# Substitutions in an antibody Fv against an HTH luxR-type domain-containing protein

Target, an HTH luxR-type domain-containing protein from Actinomycetes: MRPRHHDPLARLTPREREVLESMAQGLTNQAIAAALTVSERAVEKHIGNIFTKLDLPPSDTHHRRVSAVLRLKG

Starting Fv, numbered sequentially along each chain: VH: EVQLLESGGGLVQPGGSLRLSCAASGFTFSSSAMSWVRQAPGKGLEWVSAISYDSGSAYYADSVKGRFTISRDNSKNTLYLQMNSLRAEDTAVYYCAKIRTVKPAFDFWGQGTLVTVSS VL: DIQMTQSPSSLSASVGDRVTITCRASQSVGKVLNWYQQKPGKAPKLLIYAASRLQSGVPSRFSGSGSGTDFTLTISSLQPEDFATYYCQQGLDRSKTFGQGTKVEIK

Here is the predicted structure of the unmutated complex.
């Protein structure tokens, strides 16, 4: 049985990783869009993909944005 | 080989208008965000404007907001800067620059076109 | 706007010297800090992006370091072709501000 790779950040594309790093800087979606020179809609799409790839379903007890940033730091 | 060739600079009076063009080749223009950066004679670099790959968003320095409009035509691989209500302080060499998609930075620059705003 | 202050404004150095240029941001920019080289009459050229990443084709004597507010560009052994003006630039917010430049001259 092969050991499972358990680095969830490895599933992120370089752009998704960049968006996550910008979220960790505390930037709003508007500010991320300006920093990366993309539309806000593109940022929202990347964030949705990040949540999916990090297996962060909607939660009554945790904010997915905060959970994603903690994954990057932790 | 990435090439960026600016044109449209010249002498214009205060209050006048001018349109700059930047012809791009050697990369997939329609996949890259683009920027204008200027440099007044003997001075440092100043960011002017940037536009997303699909024209879905455009960003401006406060010093030009409301007077300058960045645009692009991906079918012609061309970036534009429409400059209205020009002032003496807009006198500069204007550079067209490509933006890296990941870890943004101005990775390729044209040689610039001079805009002189003088009465 | 995030202000970028370079130090020194100019310096004189000899071929072979180690040269250090600093850049300070008025607030944290994380690692979103780029360095450019410009020779008289020429367009700028990207040297370093993301604080420490070397652009393709740039000699390894150039290196960048720092995070947050304090950043350094180092030239480990100055060569004749390195006499130029160097600019840092933050890309974190929409102001995308450059430092005022550091002119490196031959002694």
């Amino acid at each position: 049985m092969r050991p499972r790779h358990h680095d969830p950040l490895a599933r992120l594309t370089p752009r998704e990783r960049e968006v996550l790093e910008s979220m960790a800087q505390g930037l709003t979606n508007q500010a991320i869009a300006a920093a990366l020179t993309v539309s806000e809609r593109a940022v929202e799409k990347h964030i949705g993909n990040i949540f999916t790839k990090l297996d962060l379903p909607p939660s009554d007890t945790h904010h997915r944005r905060v959970s994603a940033v903690l994954r990057l730091k932790g | 080989e990435v090439q960026l060739l600016e044109s449209g600079g010249g002498l214009v009076q205060p209050g006048g208008s001018l349109r700059l063009s930047c012809a791009a080749s050697g990369f997939t223009f329609s996949s890259s965000a683009m920027s204008w950066v200027r440099q007044a004679p003997g001075k440092g670099l100043e960011w002017v404007s940037a536009i997303s790959y699909d024209s879905g968003s455009a960003y401006y320095a406060d010093s030009v907001k409301g007077r300058f409009t960045i645009s692009r035509d991906n079918s012609k691989n061309t970036l534009y800067l429409q400059m209205n209500s020009l002032r003496a302080e807009d006198t500069a060499v204007y550079y067209c620059a490509k933006i890296r998609t990941v870890k943004p930075a101005f990775d390729f620059w044209g040689q610039g076109t001079l805009v002189t705003v003088s009465s | 706007d995030i202000q970028m202050t370079q130090s020194p404004s100019s310096l004189s150095a000899s071929v072979g010297d180690r040269v250090t240029i600093t850049c300070r941001a008025s607030q944290s920019v994380g690692k979103v800090l780029n360095w450019y080289q410009q020779k008289p009459g020429k367009a700028p050229k990207l040297l370093i992006y993301a604080a420490s990443r070397l652009q393709s084709g740039v000699p390894s004597r150039f290196s960048g370091s720092g995070s947050g507010t304090d950043f350094t560009l180092t030239i480990s052994s100055l060569q004749p072709e390195d006499f130029a003006t160097y600019y840092c630039q933050q890309g974190l917010d929409r102001s995308k501000t450059f430092g005022q430049g550091t002119k490196v001259e031959i002694k």

All structures and binding outcomes here were predicted by computation, and none was measured.

## 1. VH A33Y + VL G30K

With VH A33Y + VL G30K, predicted affinity was far lower than for the starting design, which remained the template (the best design so far). VH Ala33 in CDR-H1 had packed against target Thr37, while VL Gly30 in CDR-L1 only grazed Gln25. The variant could not be placed reliably on the target. Tyrosine may have been too large for the space beside Thr37, although the lysine could also have contributed.

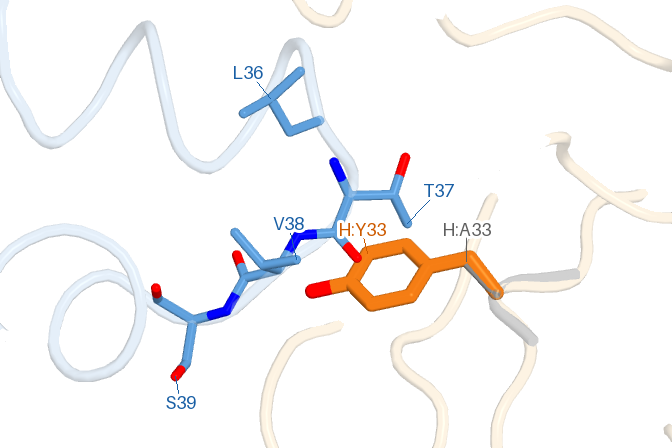
VH A33Y overlaid on the earlier pose near target Thr37 and Val38, with the old side chain gray, the new one orange and target residues blue. Throughout, dashed lines are the polar contacts of just the one model drawn; the description keeps to bonds found in a majority of the models.

## 2. VH Y59H + VL G30S

VH Y59H + VL G30S left predicted affinity about the same, and the template was kept. VH Tyr59 in CDR-H2 had hydrogen-bonded to the backbone of target Ala33 and Val38 and packed on Ala34 and Thr37. The shorter histidine held no lasting contact, and backbone bonds from VH Ser57 to Val38 and VL Lys96 to Ala35 also disappeared. VL Ser30 gained a hydrogen bond to Gln25, which may have offset these losses.

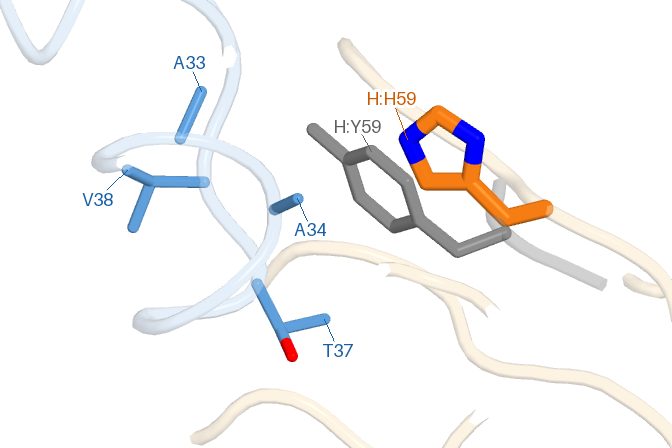
VH Y59H beside target Ala33, Ala34, Thr37 and Val38.

## 3. VH T101F

The modelled interaction got stronger with VH T101F, which became the template. Thr101 in CDR-H3 had offered a backbone hydrogen bond to target Arg15. Phenylalanine instead packed against Arg15, Glu18, Leu36 and Val38, probably covering a patch formed by the nonpolar residues and the carbon stems of the charged ones. VH Ser31 now bonded to Arg15 through its backbone, and VH Lys103 gained packing on Glu18.

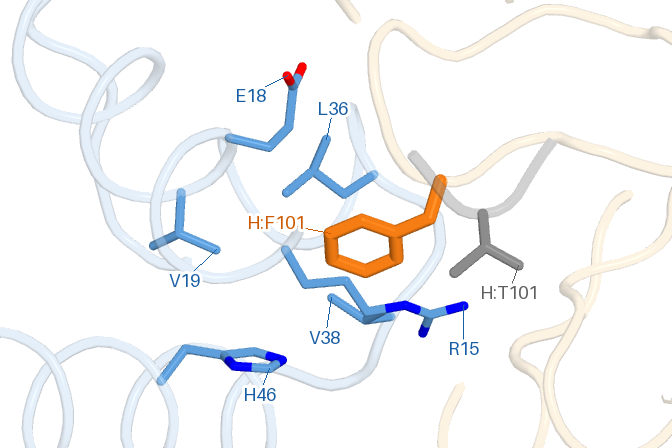
VH T101F among target Arg15, Glu18, Leu36 and Val38.

## 4. VH S57Y + P104V

VH S57Y + P104V was expected to reduce affinity sharply and was dropped. Ser57 in CDR-H2 had rested against target Ser39, and Pro104 in CDR-H3 against Leu36. No dependable binding mode emerged. Added bulk at 57 or loss of proline's backbone restraint could have been responsible, but the pair did not separate them.

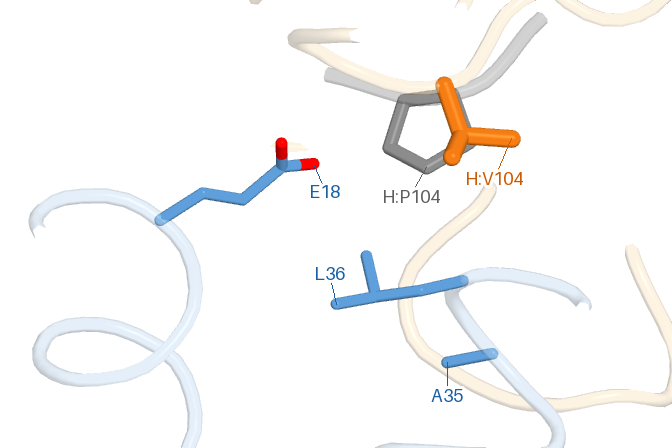
VH P104V near target Glu18, Ala35 and Leu36.

## 5. VH Y59W + P104L

VH Y59W + P104L was far inferior by the score, so the template stood. Its placement was too uncertain to assign contacts. Tryptophan removed the hydroxyl of Tyr59, which had bonded to the backbone of target Ala33 and Val38, while leucine replaced the compact proline on Leu36. Either larger side chain may have fitted poorly.

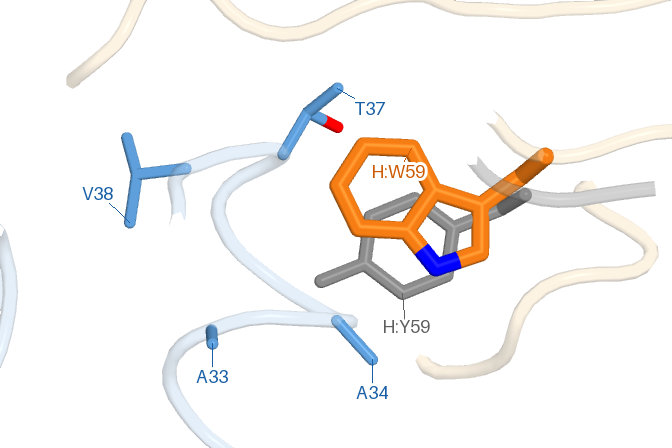
VH Y59W beside target Ala33, Ala34, Thr37 and Val38.

## 6. VH A33Y + VL G91F

Predicted affinity was much lower for VH A33Y + VL G91F, and neither substitution was kept. VH Ala33 had packed on target Thr37, and VL Gly91 in CDR-L3 had brushed Ala35. As in variant 1, the complex could not be modelled with confidence. The shared tyrosine made crowding at Thr37 the likelier cause, though it was never tested alone.

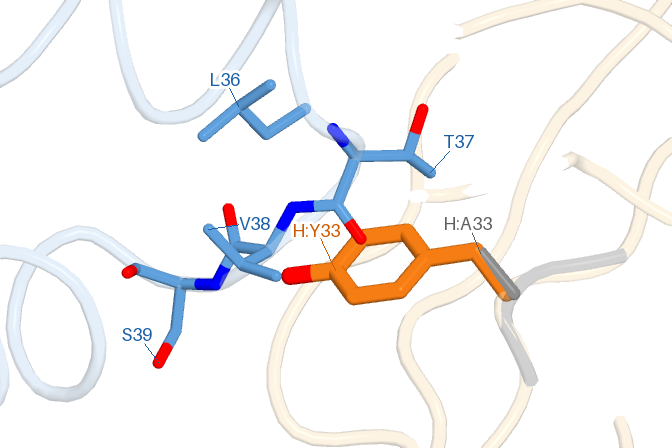
VH A33Y overlaid on the earlier pose beside target Leu36, Thr37, Val38 and Ser39.

## 7. VH F101L

VH F101L weakened the modelled interaction, and phenylalanine stayed. Leucine lost the ring's packing on target Arg15, Glu18, Leu36 and Val38, reverting to a backbone hydrogen bond with Arg15. The bond from VH Ser31 to Arg15 also went. Hydrophobicity alone seemed insufficient without the breadth of the ring.

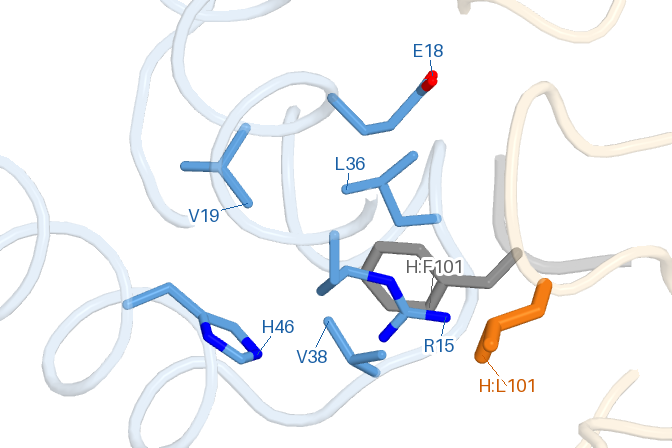
VH F101L facing target Arg15, Glu18, Leu36 and Val38.

## 8. VH S52N + VL G91L

VH S52N + VL G91L was expected to enhance affinity, and both substitutions entered the template. Asn52 in CDR-H2 packed on target Val38 as serine had. VL Leu91 only skimmed Ala34 and Ala35, little more than glycine had done.

The larger changes lay elsewhere. VH Asp54 gained a hydrogen bond to Ser39, VH Val102 packed on Arg15, and VL Leu92 formed a backbone-to-backbone bond with Ala35. VH Ser57 lost its packing on Ser39, and VH Tyr59 let go of Ala33 and Ala34. The benefit may have come from resettled loops and could not be assigned to either substitution.

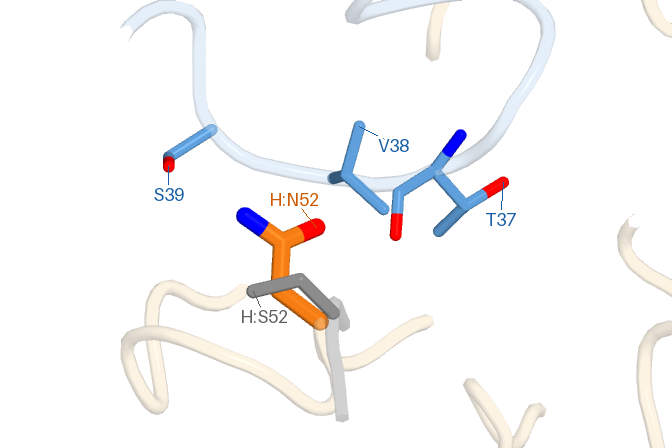
VH S52N beside target Thr37, Val38 and Ser39.

## 9. VL L92F

The modelled interaction became much weaker with VL L92F, which was discarded. Leu92 in CDR-L3 had packed on target Leu27 and bonded to the Ala35 backbone. Phenylalanine packed on Gln25 and Leu27 but lost that bond. VH Tyr59 regained contacts with Ala34, Thr37 and Val38, while VH Ser31 lost its bond to Arg15, Tyr53 its packing on Val38, and Asp54 its bond to Ser39. The ring appeared to shift the whole Fv at the expense of these anchors.

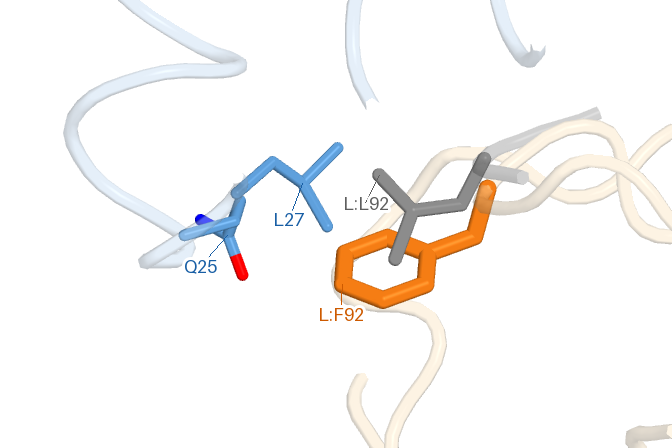
VL L92F near target Gln25 and Leu27, with the old binder laid onto the new pose.

## 10. VH D54L

VH D54L gave far lower predicted affinity and was not adopted. Asp54 in CDR-H2 had packed on target Val38 and Ser39 and hydrogen-bonded to both the backbone and side chain of Ser39. With leucine, no reliable pose was found. Its side chain is similar in shape but cannot accept hydrogen bonds, suggesting that polarity mattered here.

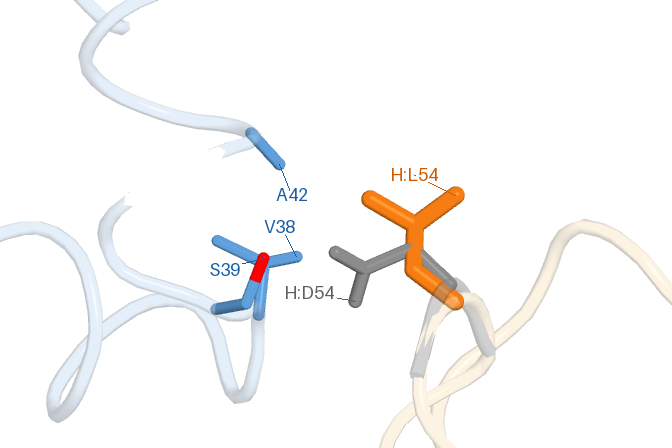
VH D54L near target Val38, Ser39 and Ala42.

## 11. VH D54W + F101M

VH D54W + F101M proved far inferior by the score, leaving the template unchanged. The variant had no trustworthy docked arrangement. It lacked both the carboxylate that held target Ser39 and the ring that covered Arg15, Glu18, Val19, Leu36 and Val38. Both positions had already been sensitive on their own, so either loss could have contributed.

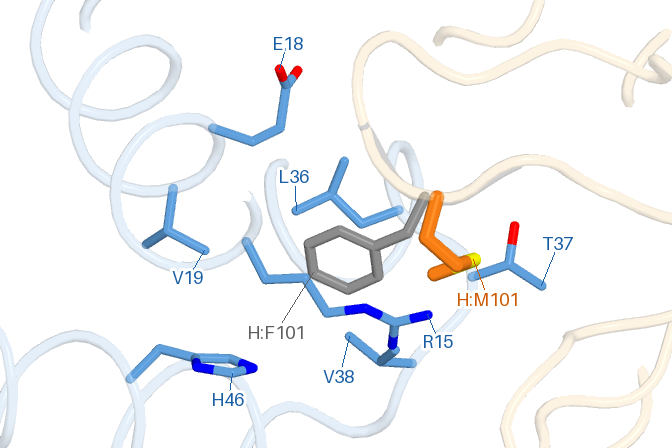
VH F101M overlaid on the earlier pose among target Arg15, Glu18, Val19, Leu36 and Val38.

## 12. VH A33S + VL D93E

Predicted affinity was higher with VH A33S + VL D93E, which became the template. VH Ser33 kept alanine's packing on target Thr37 and added a hydrogen bond to its backbone. VL Glu93 in CDR-L3, like aspartate, made only glancing contact with Ala34, and VL Leu92 lost its packing on Leu27. A small hydroxyl satisfying the target backbone was a plausible source of the gain, though the serine was not isolated.

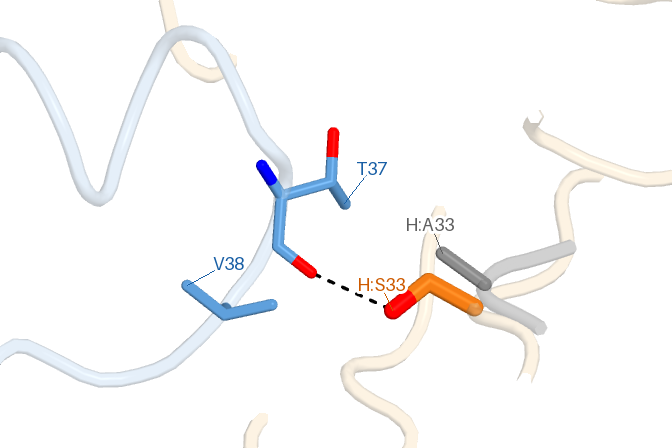
VH A33S beside target Thr37 and Val38.

## 13. VH F101L

On this template, VH F101L was again expected to reduce affinity and was set aside. Leucine packed on target Arg15 and Leu36 but missed Glu18, Val19 and Val38, which phenylalanine had reached. VL Leu92 recovered its packing on Leu27, apparently too little to compensate.

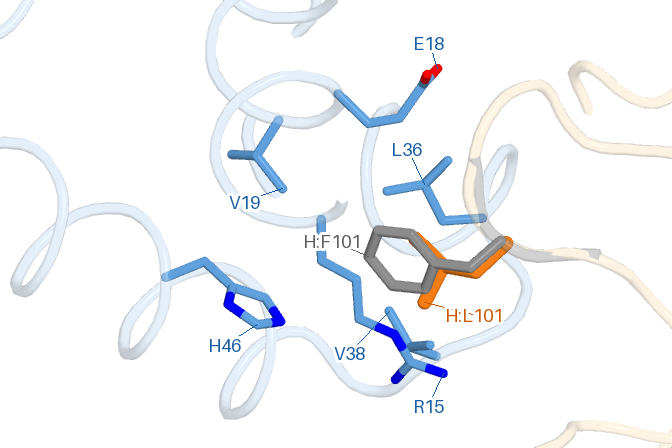
VH F101L among target Arg15, Glu18, Val19, Leu36 and Val38.

## 14. VH N52D + P104T

VH N52D + P104T was about level by the score and was not carried forward. Asp52 kept the packing on target Val38 and added hydrogen bonds to the Val38 and Ser39 backbone, while VL Lys96 bonded to the Ala35 backbone. Thr104 traded proline's packing on Leu36 for faint contact with Glu18, Ala35 and Leu36. Gains and losses may have cancelled, and proline was evidently not indispensable at 104.

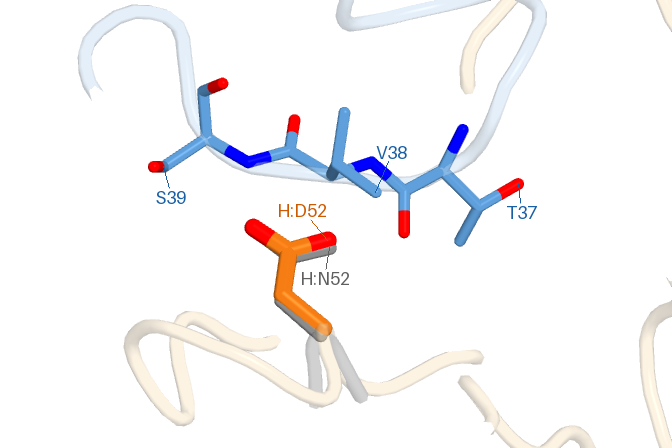
VH N52D beside target Thr37, Val38 and Ser39.

## 15. VH D54M

VH D54M made the modelled interaction much weaker, and aspartate was retained. Asp54 had packed on target Val38, Ser39 and Ala42 while hydrogen-bonding to Ser39. Methionine left the pose unresolved. As with leucine and tryptophan, the likely problem was a hydrophobic side chain unable to replace the carboxylate's bonds.

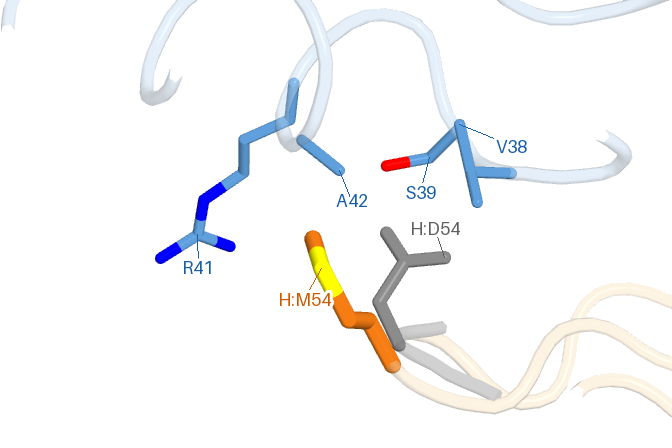
VH D54M overlaid on the earlier pose near target Val38, Ser39, Arg41 and Ala42.

## The final design

Variant 12 was the best overall, carrying VH A33S + S52N + T101F and VL G91L + D93E. Its predicted affinity was far higher than that of the start, and its interface was modelled with confidence.

Final Fv: VH: EVQLLESGGGLVQPGGSLRLSCAASGFTFSSSSMSWVRQAPGKGLEWVSAINYDSGSAYYADSVKGRFTISRDNSKNTLYLQMNSLRAEDTAVYYCAKIRFVKPAFDFWGQGTLVTVSS VL: DIQMTQSPSSLSASVGDRVTITCRASQSVGKVLNWYQQKPGKAPKLLIYAASRLQSGVPSRFSGSGSGTDFTLTISSLQPEDFATYYCQQLLERSKTFGQGTKVEIK

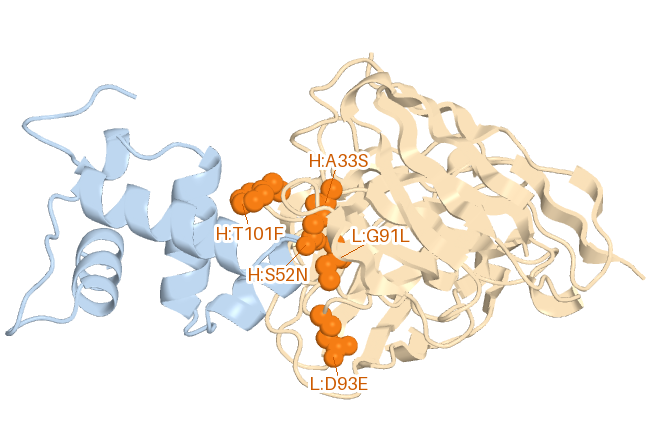
The final complex, with the target pale blue, the binder pale orange and side chains that differ from the start as orange spheres.

## What this target wants from a binder

On the target's helices, the predictions favored an aromatic ring at VH 101, spanning Arg15, Glu18, Val19 and Leu36 and reaching Val38. Around it, VH Val102 packed on Pro14 and Arg15, Pro104 covered Leu36, Ser31 and Tyr53 bonded to Arg15, and Lys103 formed salt bridges with Glu18 and Glu21.

Along the Thr37–Ser39 loop, they favored compact polar side chains: aspartate at VH 54 for Ser39 and, less certainly, serine at VH 33 for the Thr37 backbone and asparagine or aspartate at VH 52 against Val38. VH Ile99 added packing on Thr37. CDR-L3 held the target backbone, through VL Leu92 at Ala35, Arg94 at Ala33 and Val38, and Lys96 at Ala34.

The predictions disfavored hydrophobic replacements at VH 54, leucine at VH 101 and phenylalanine at VL 92. Tyrosine at VH 33 was also suspect, as were larger residues at VH 57, 59 and 104, though these were tested only in pairs.